The binder, a nanobody, covered a surface formed mostly by β-strands on a bacterial WGR domain-containing protein. Aromatic and aliphatic side chains lay exposed on these strands, with charged residues around them. All structures and binding effects described here were model predictions, and experiments might show otherwise.

Target sequence: MDFEQAPDSFGYIVFDRTDREADARRFYMIAWQSTLLDDGAVVRVFGRKGRWKRIITTPYPSLQAAWPLIRATVKTRLRHQYRIVESG

Starting nanobody sequence: QVQLVESGGGLVRPGGSLRLSCAASGSKSIYLDMGWYRQAPGKQRELVARINIVRWPDYADSVKGRFTISRDNAKNAVYLQMNSLKPEDTAVYYCNAETLYGGLVDYWGQGTQVTVSS

Residues are numbered sequentially along each chain, not by an antibody scheme, and belong to the binder unless marked as the target's. At the start, CDR1 placed I30 and L32 on hydrophobic side chains around target M29, CDR2 reached target V14 and F27, and CDR3 covered target Q33, V43 and I55. D33 and E98 both formed salt bridges with target K53. Each variant was built from, and compared with, the best design so far, called the parent.

The first variant combined V54->M in CDR2 with L100->I and Y101->F in CDR3. V54 had rested on target F27 and L100 on target Q33 and V43, while Y101 grazed target Q33. Given these substitutions, the model expected greatly diminished binding. No reliable complex emerged, so new contacts could not be assigned. All three side chains remained hydrophobic, suggesting that hydrophobicity alone was not enough.

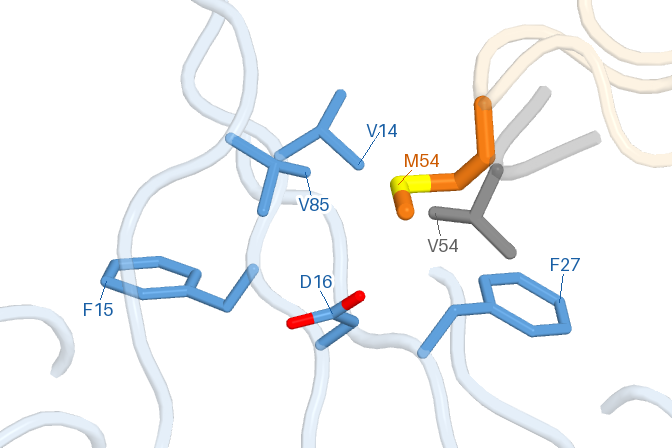
V54->M beside target V14, D16, F27 and V85, with the old side chain gray, the new one orange and target residues blue. Each close-up shows one of several predicted models, with close polar atoms joined by dashes; some don't hold up in repeat predictions, and the text doesn't count them.

The next variant carried I30->T, L100->E and Y101->V. I30 had lain against target Y12 and M29, and the other two residues around target Q33. The set seemed to hurt predicted binding severely, and the binder's position became uncertain. Placing a hydroxyl and a carboxylate at two largely nonpolar contacts may have been costly.

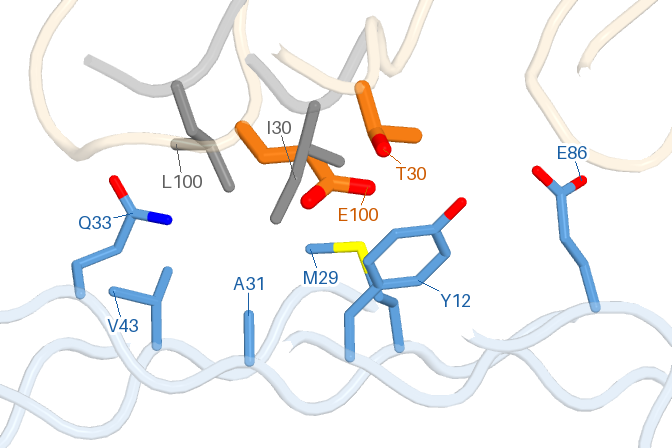
L100->E and I30->T overlaid on the parent's pose, near target Y12, M29, Q33 and V43.

S29->V and G102->L enlarged a CDR1 residue with no lasting target contact and a CDR3 glycine that brushed target Q33. The modelled result was probably a large loss in affinity. No dependable pose was obtained, and the parent's sparse contacts at these positions offered no explanation.

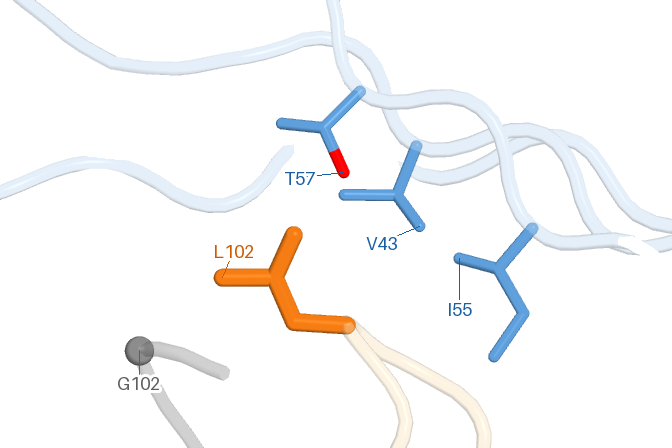
G102->L overlaid on the parent's pose, near target V43, I55 and T57.

I30->V and W56->F trimmed the side chain on target Y12 and M29 and the CDR2 indole that spanned target R25, R26, F27 and K49. When both were introduced, the prediction was severe impairment. The model could not place the binder with confidence. Shrinking two contacts at once may have left too little buried surface, although their shares could not be separated.

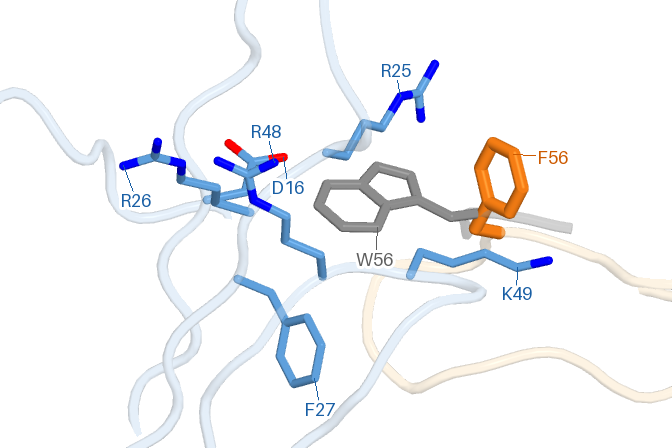
W56->F among target D16, R25, R26, F27 and K49.

I30->Y, N52->D, E98->W and L104->D were tested together. Besides the I30 contact with target Y12 and M29, they affected a light touch of N52 on target F27, the E98 salt bridge to target K53 and the packing of L104 on target I55. With these in place, predicted binding fell steeply, and no pose was well defined. Removing a charge partner and putting an acid beside an isoleucine were both plausible liabilities.

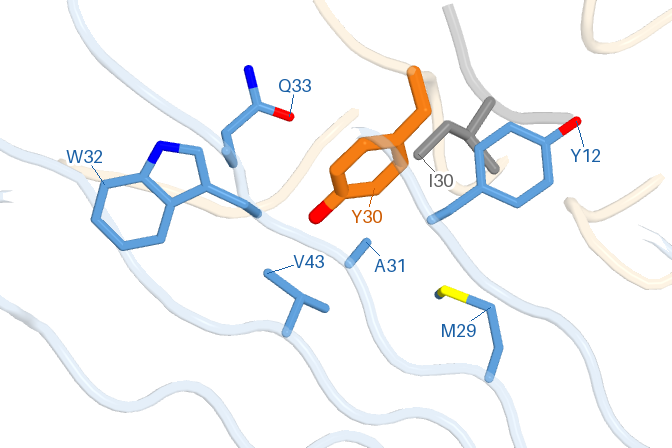
I30->Y near target Y12, M29, A31 and Q33.

Another variant joined Y31->F, V54->A, W56->S and Y101->L. Y31 had no regular contact, V54 and W56 shared target F27, and Y101 skimmed target Q33. Relative to the parent, it was predicted to bind about the same and was not retained. A54 made only light contacts, S56 kept just target K49, F31 and L101 made none that lasted, and L32 left target V45. A new hydrogen bond from the P57 backbone to target K49 may have offset these losses. The tryptophan was evidently dispensable in this combination.

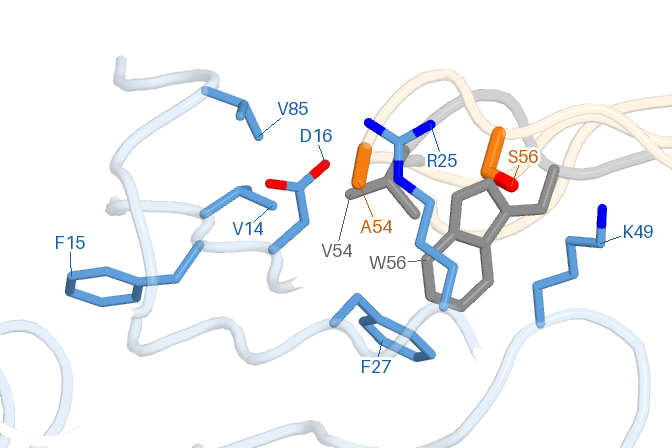
W56->S and V54->A near target V14, R25, F27 and K49.

Y31->F and G102->L were then paired with L104->G and V105->I. Of the original residues, only L104 had packed firmly, on target I55, while G102 grazed target Q33. The model expected diminished binding from this set. None of the four new residues held a contact, making the uncovering of target I55 the most apparent cause.

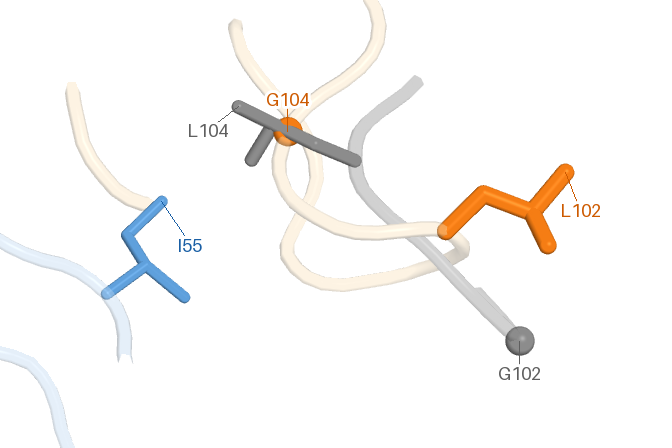
L104->G and G102->L, with target I55.

I30->G, L32->D and N52->S replaced the CDR1 side chains covering target Y12, M29 and V45, along with the asparagine at the edge of target F27. They appeared very harmful to predicted binding, leaving no trustworthy complex. Glycine offered no side chain to bury, and aspartate was probably a poor neighbor for methionine and valine.

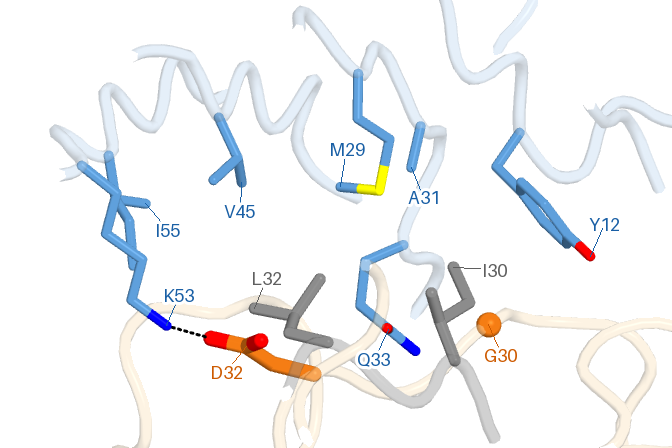
I30->G and L32->D near target Y12, M29, V45 and K53.

V54->A, T99->V and G102->L altered a contact with target F27, a CDR3 position with no steady partner and the glycine beside target Q33. The computed result was probably a gain in affinity, and this variant became the parent. L102 packed on target Q33, and its backbone hydrogen-bonded to target Q33 and T57. A54 only skimmed target V14, F27 and V85, V99 stayed clear, and I53 gained target Y12. These added contacts may explain the gain, but G102->L had also appeared in two poorer variants, so any benefit from it depended on context.

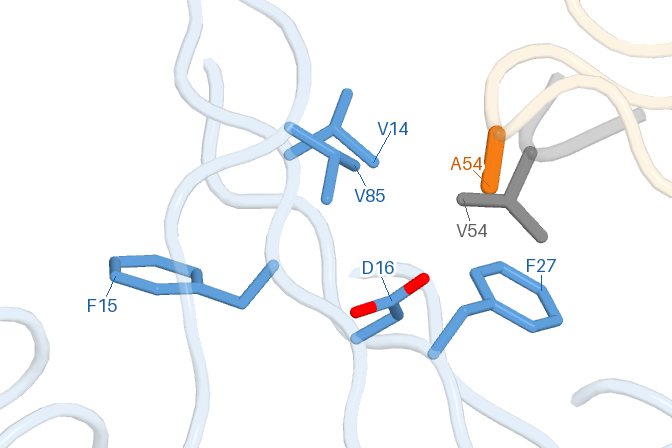
V54->A near target V14, D16, F27 and V85.

I53->V, A54->W and W56->D remodelled CDR2, where I53 had covered target Y12 and V14, A54 had sat lightly by target V14, F27 and V85, and W56 had stretched from target R25 to K49. The prediction on introducing them was impairment. The binder shifted, with W54 on target F27 and K49, D56 by target G50 and V53 out of contact. L100 traded target Q33 for V45, L32 lost target M29, and a salt bridge between R55 and target E86 broke. The relocated tryptophan seemingly did not make up for the contacts given up.

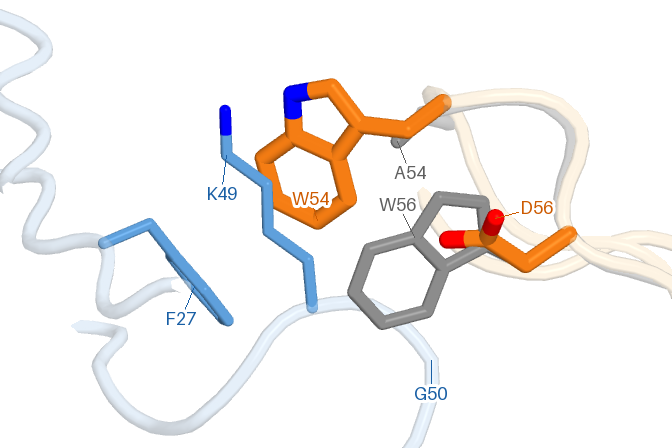
W56->D and A54->W near target F27, K49 and G50, with the parent overlaid on the variant's pose.

I53->W, A54->I, R55->H and W56->I changed the same three positions together with the arginine paired with target E86. With this set, predicted binding dropped sharply, and no convincing pose was found. An indole may have been too bulky for the site on target Y12 and V14, and histidine, being mostly neutral, was unlikely to sustain the salt bridge.

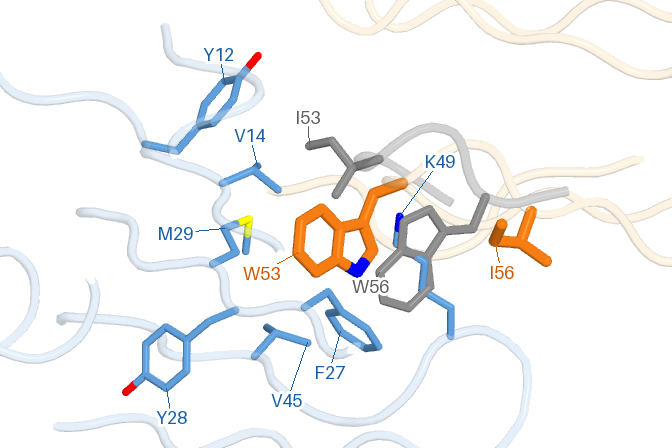
I53->W and W56->I near target Y12, V14, F27 and K49.

K28->G in CDR1 and G103->N in CDR3 involved two residues without persistent target contacts. The variant was predicted to bind better than the parent and replaced it. Neither new residue engaged the target, but Y101 gained a hydrogen bond to the backbone of target S34, while L100 lost its packing on target Q33 and L102 its bond to target T57. The effect was presumably indirect, perhaps through loop conformation.

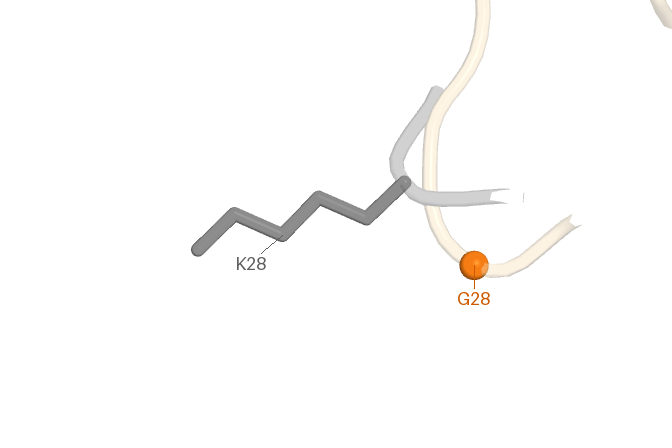
K28->G, with no target residue close enough to be drawn.

S29->V, Y31->F and P57->T, all at positions lacking stable contacts, were combined with L100->V. L100 had packed on target V43 and bonded through its backbone to target Q33. Here the model expected improved binding, and all four substitutions were carried forward. V100 kept that bond and packed on target M29, V29 brushed target Q33, binder T57 brushed target K49, and F31 remained free. L102 regained its bond to target T57 but lost its packing on target Q33, and L32 loosened from target M29 and V45. Valine may have seated CDR3 better in this background, though no variant isolated it.

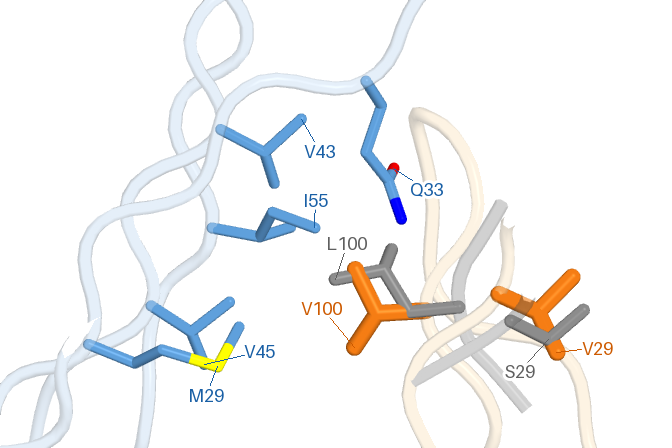
L100->V and S29->V near target M29, Q33, V43 and V45.

A54->S, E98->Q, Y101->E and L104->F followed. A54 had lightly touched target V14 and V85, E98 had paired with target K53, Y101 had engaged target Q33 and S34, and L104 had covered target I55. The combination seemed to hurt predicted binding. S54 hydrogen-bonded to target D16 and packed on target V85, while W56 lost its own hold on target D16 and R26. F104 spread over target V45, K53 and I55, but Q98 offered target K53 only a hydrogen bond and E101 made only glancing contacts. The lost salt bridge and tyrosine interactions probably outweighed the additions.

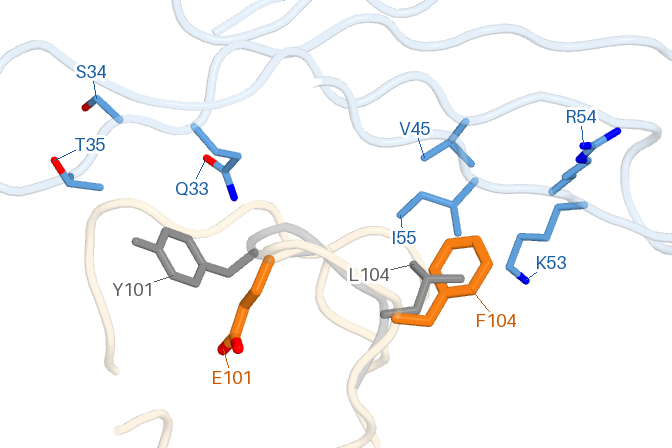
L104->F and Y101->E near target Q33, S34, V45, K53 and I55.

I30->R and L104->F replaced the aliphatic residues on target Y12 and M29 and on target I55, respectively. The prediction was a probable large loss in affinity. F104 stayed on target I55, and R30 packed on target M29 and A31 while hydrogen-bonding to target Q33 and the backbone of target W32. However, both position 30 and I53 left target Y12, and W56 left target D16. New polar bonds apparently could not replace these contacts.

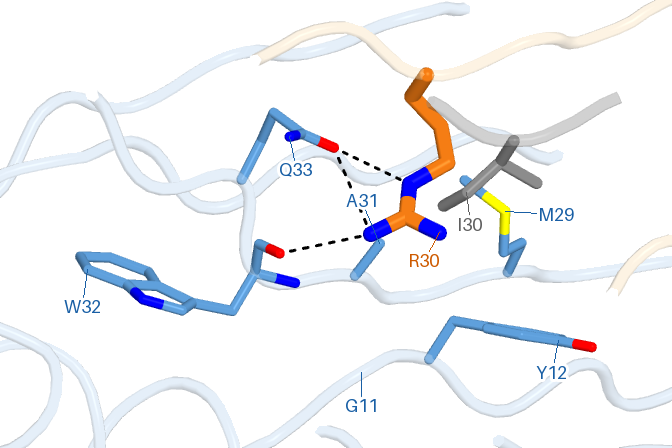
I30->R near target Y12, M29, A31, W32 and Q33.

V29->L, L32->W and L102->N came next. V29 had grazed target Q33, L32 had loosely met target F27, M29, V45 and K53, and L102 had packed on target T35 with backbone bonds to target Q33 and T57. With them introduced, the computed verdict was severe impairment. L29 lost contact, N102 held only target T57, and W32 packed on target F27, M29 and V45. Its bulk may have disturbed the neighboring contacts, since D33 lost its salt bridge to target K53, W56 its bond to target D16 and framework N73 its packing on target E86.

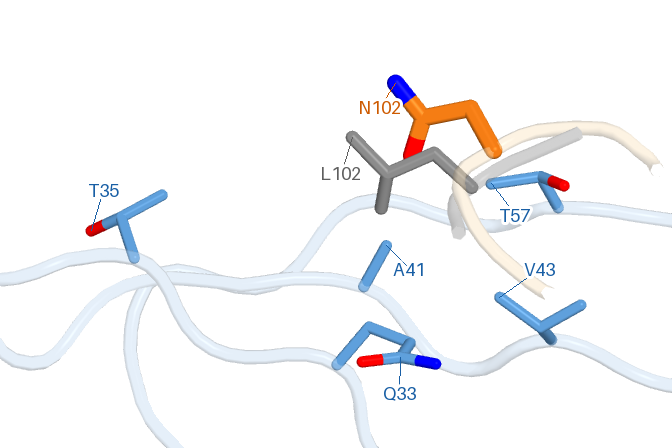
L102->N near target Q33, T35, V43 and T57.

G28->D, I30->E and E98->V affected a glycine at the fringe of target Q33, the isoleucine on target Y12 and M29, and a partner of target K53. With these in place, predicted binding fell heavily, and the pose could not be resolved. A carboxylate on a nonpolar patch and the removal of a salt bridge were both likely contributors.

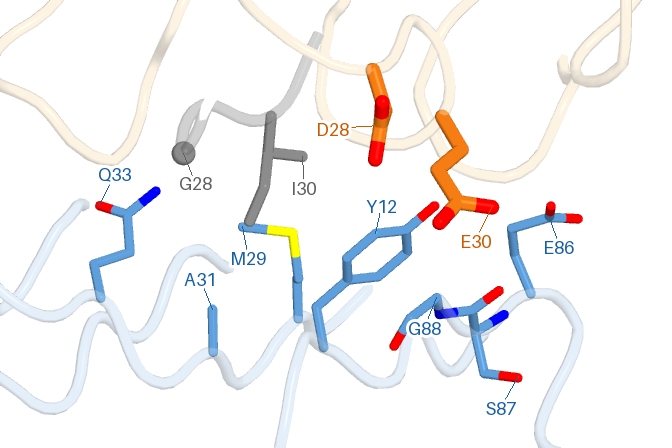
I30->E and G28->D overlaid on the parent's pose, near target Y12, M29, Q33 and E86.

I53->L and A54->S were combined with V100->F and L102->Y. The CDR2 pair had faced target Y12, V14 and V85, and the CDR3 pair target M29, Q33, T35 and T57. Relative to the parent, this variant was predicted to bind far worse. L53 moved to target M29, S54 touched only lightly, and F100 reached target V43, I55 and T57 while keeping its bond to target Q33. Y102 lost both backbone bonds, I30 left target Y12, and the hydrogen bonds from W56 to target D16 and Y101 to target S34 disappeared. The larger rings may have pushed the loops out of register.

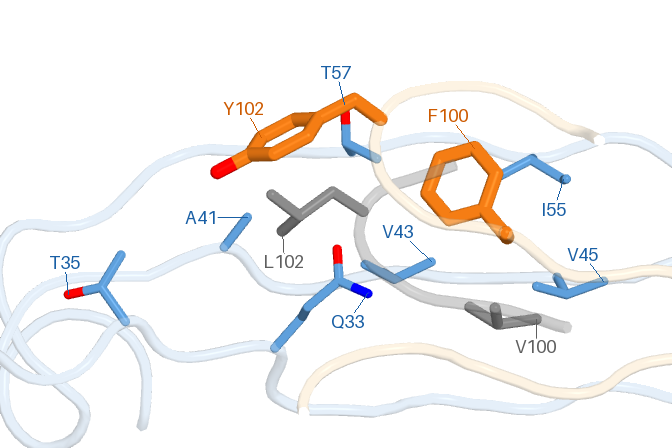
V100->F and L102->Y near target Q33, T35, V43, I55 and T57.

The best design overall carried K28->G, S29->V, Y31->F, V54->A, P57->T, T99->V, L100->V, G102->L and G103->N. It was predicted to bind far better than the starting nanobody, with a confidently modelled interface.

Final sequence: QVQLVESGGGLVRPGGSLRLSCAASGSGVIFLDMGWYRQAPGKQRELVARINIARWTDYADSVKGRFTISRDNAKNAVYLQMNSLKPEDTAVYYCNAEVVYLNLVDYWGQGTQVTVSS

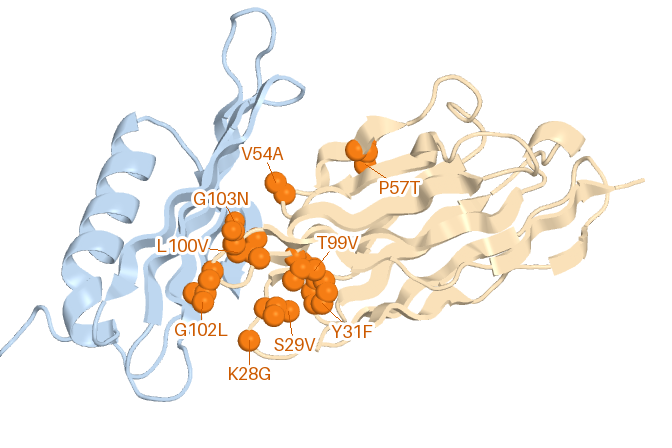
The final complex, with the target pale blue, the binder pale orange and side chains that differ from the start as orange spheres.

Taken together, the predictions favored medium-sized aliphatic side chains on the target's hydrophobic strands: I30 on target Y12 and M29, I53 on target Y12 and V14, V100 on target M29 and L104 on target I55. They also favored two acids, D33 and E98, around target K53. In CDR3, the backbone at positions 100 and 102 hydrogen-bonded to target Q33, L102 also engaged target T35 and T57, and Y101 packed on target Q33 while bonding to the backbone of target S34. Beside a small residue at position 54, W56 covered target R25, R26, F27 and K49 and bonded to target D16, although one combination tolerated serine there. Framework N73 added a hydrogen bond to target E86.

The predictions disfavored charges on the nonpolar patches, loss of an acid at target K53, and bulky aromatics at positions 32, 53, 100, 102 and 104, even where these made new contacts. Every variant that replaced I30, I53, E98 or L104 was predicted to bind less well. Because substitutions were always made in groups, these preferences were inferred from recurring patterns and not from the effects of single residues.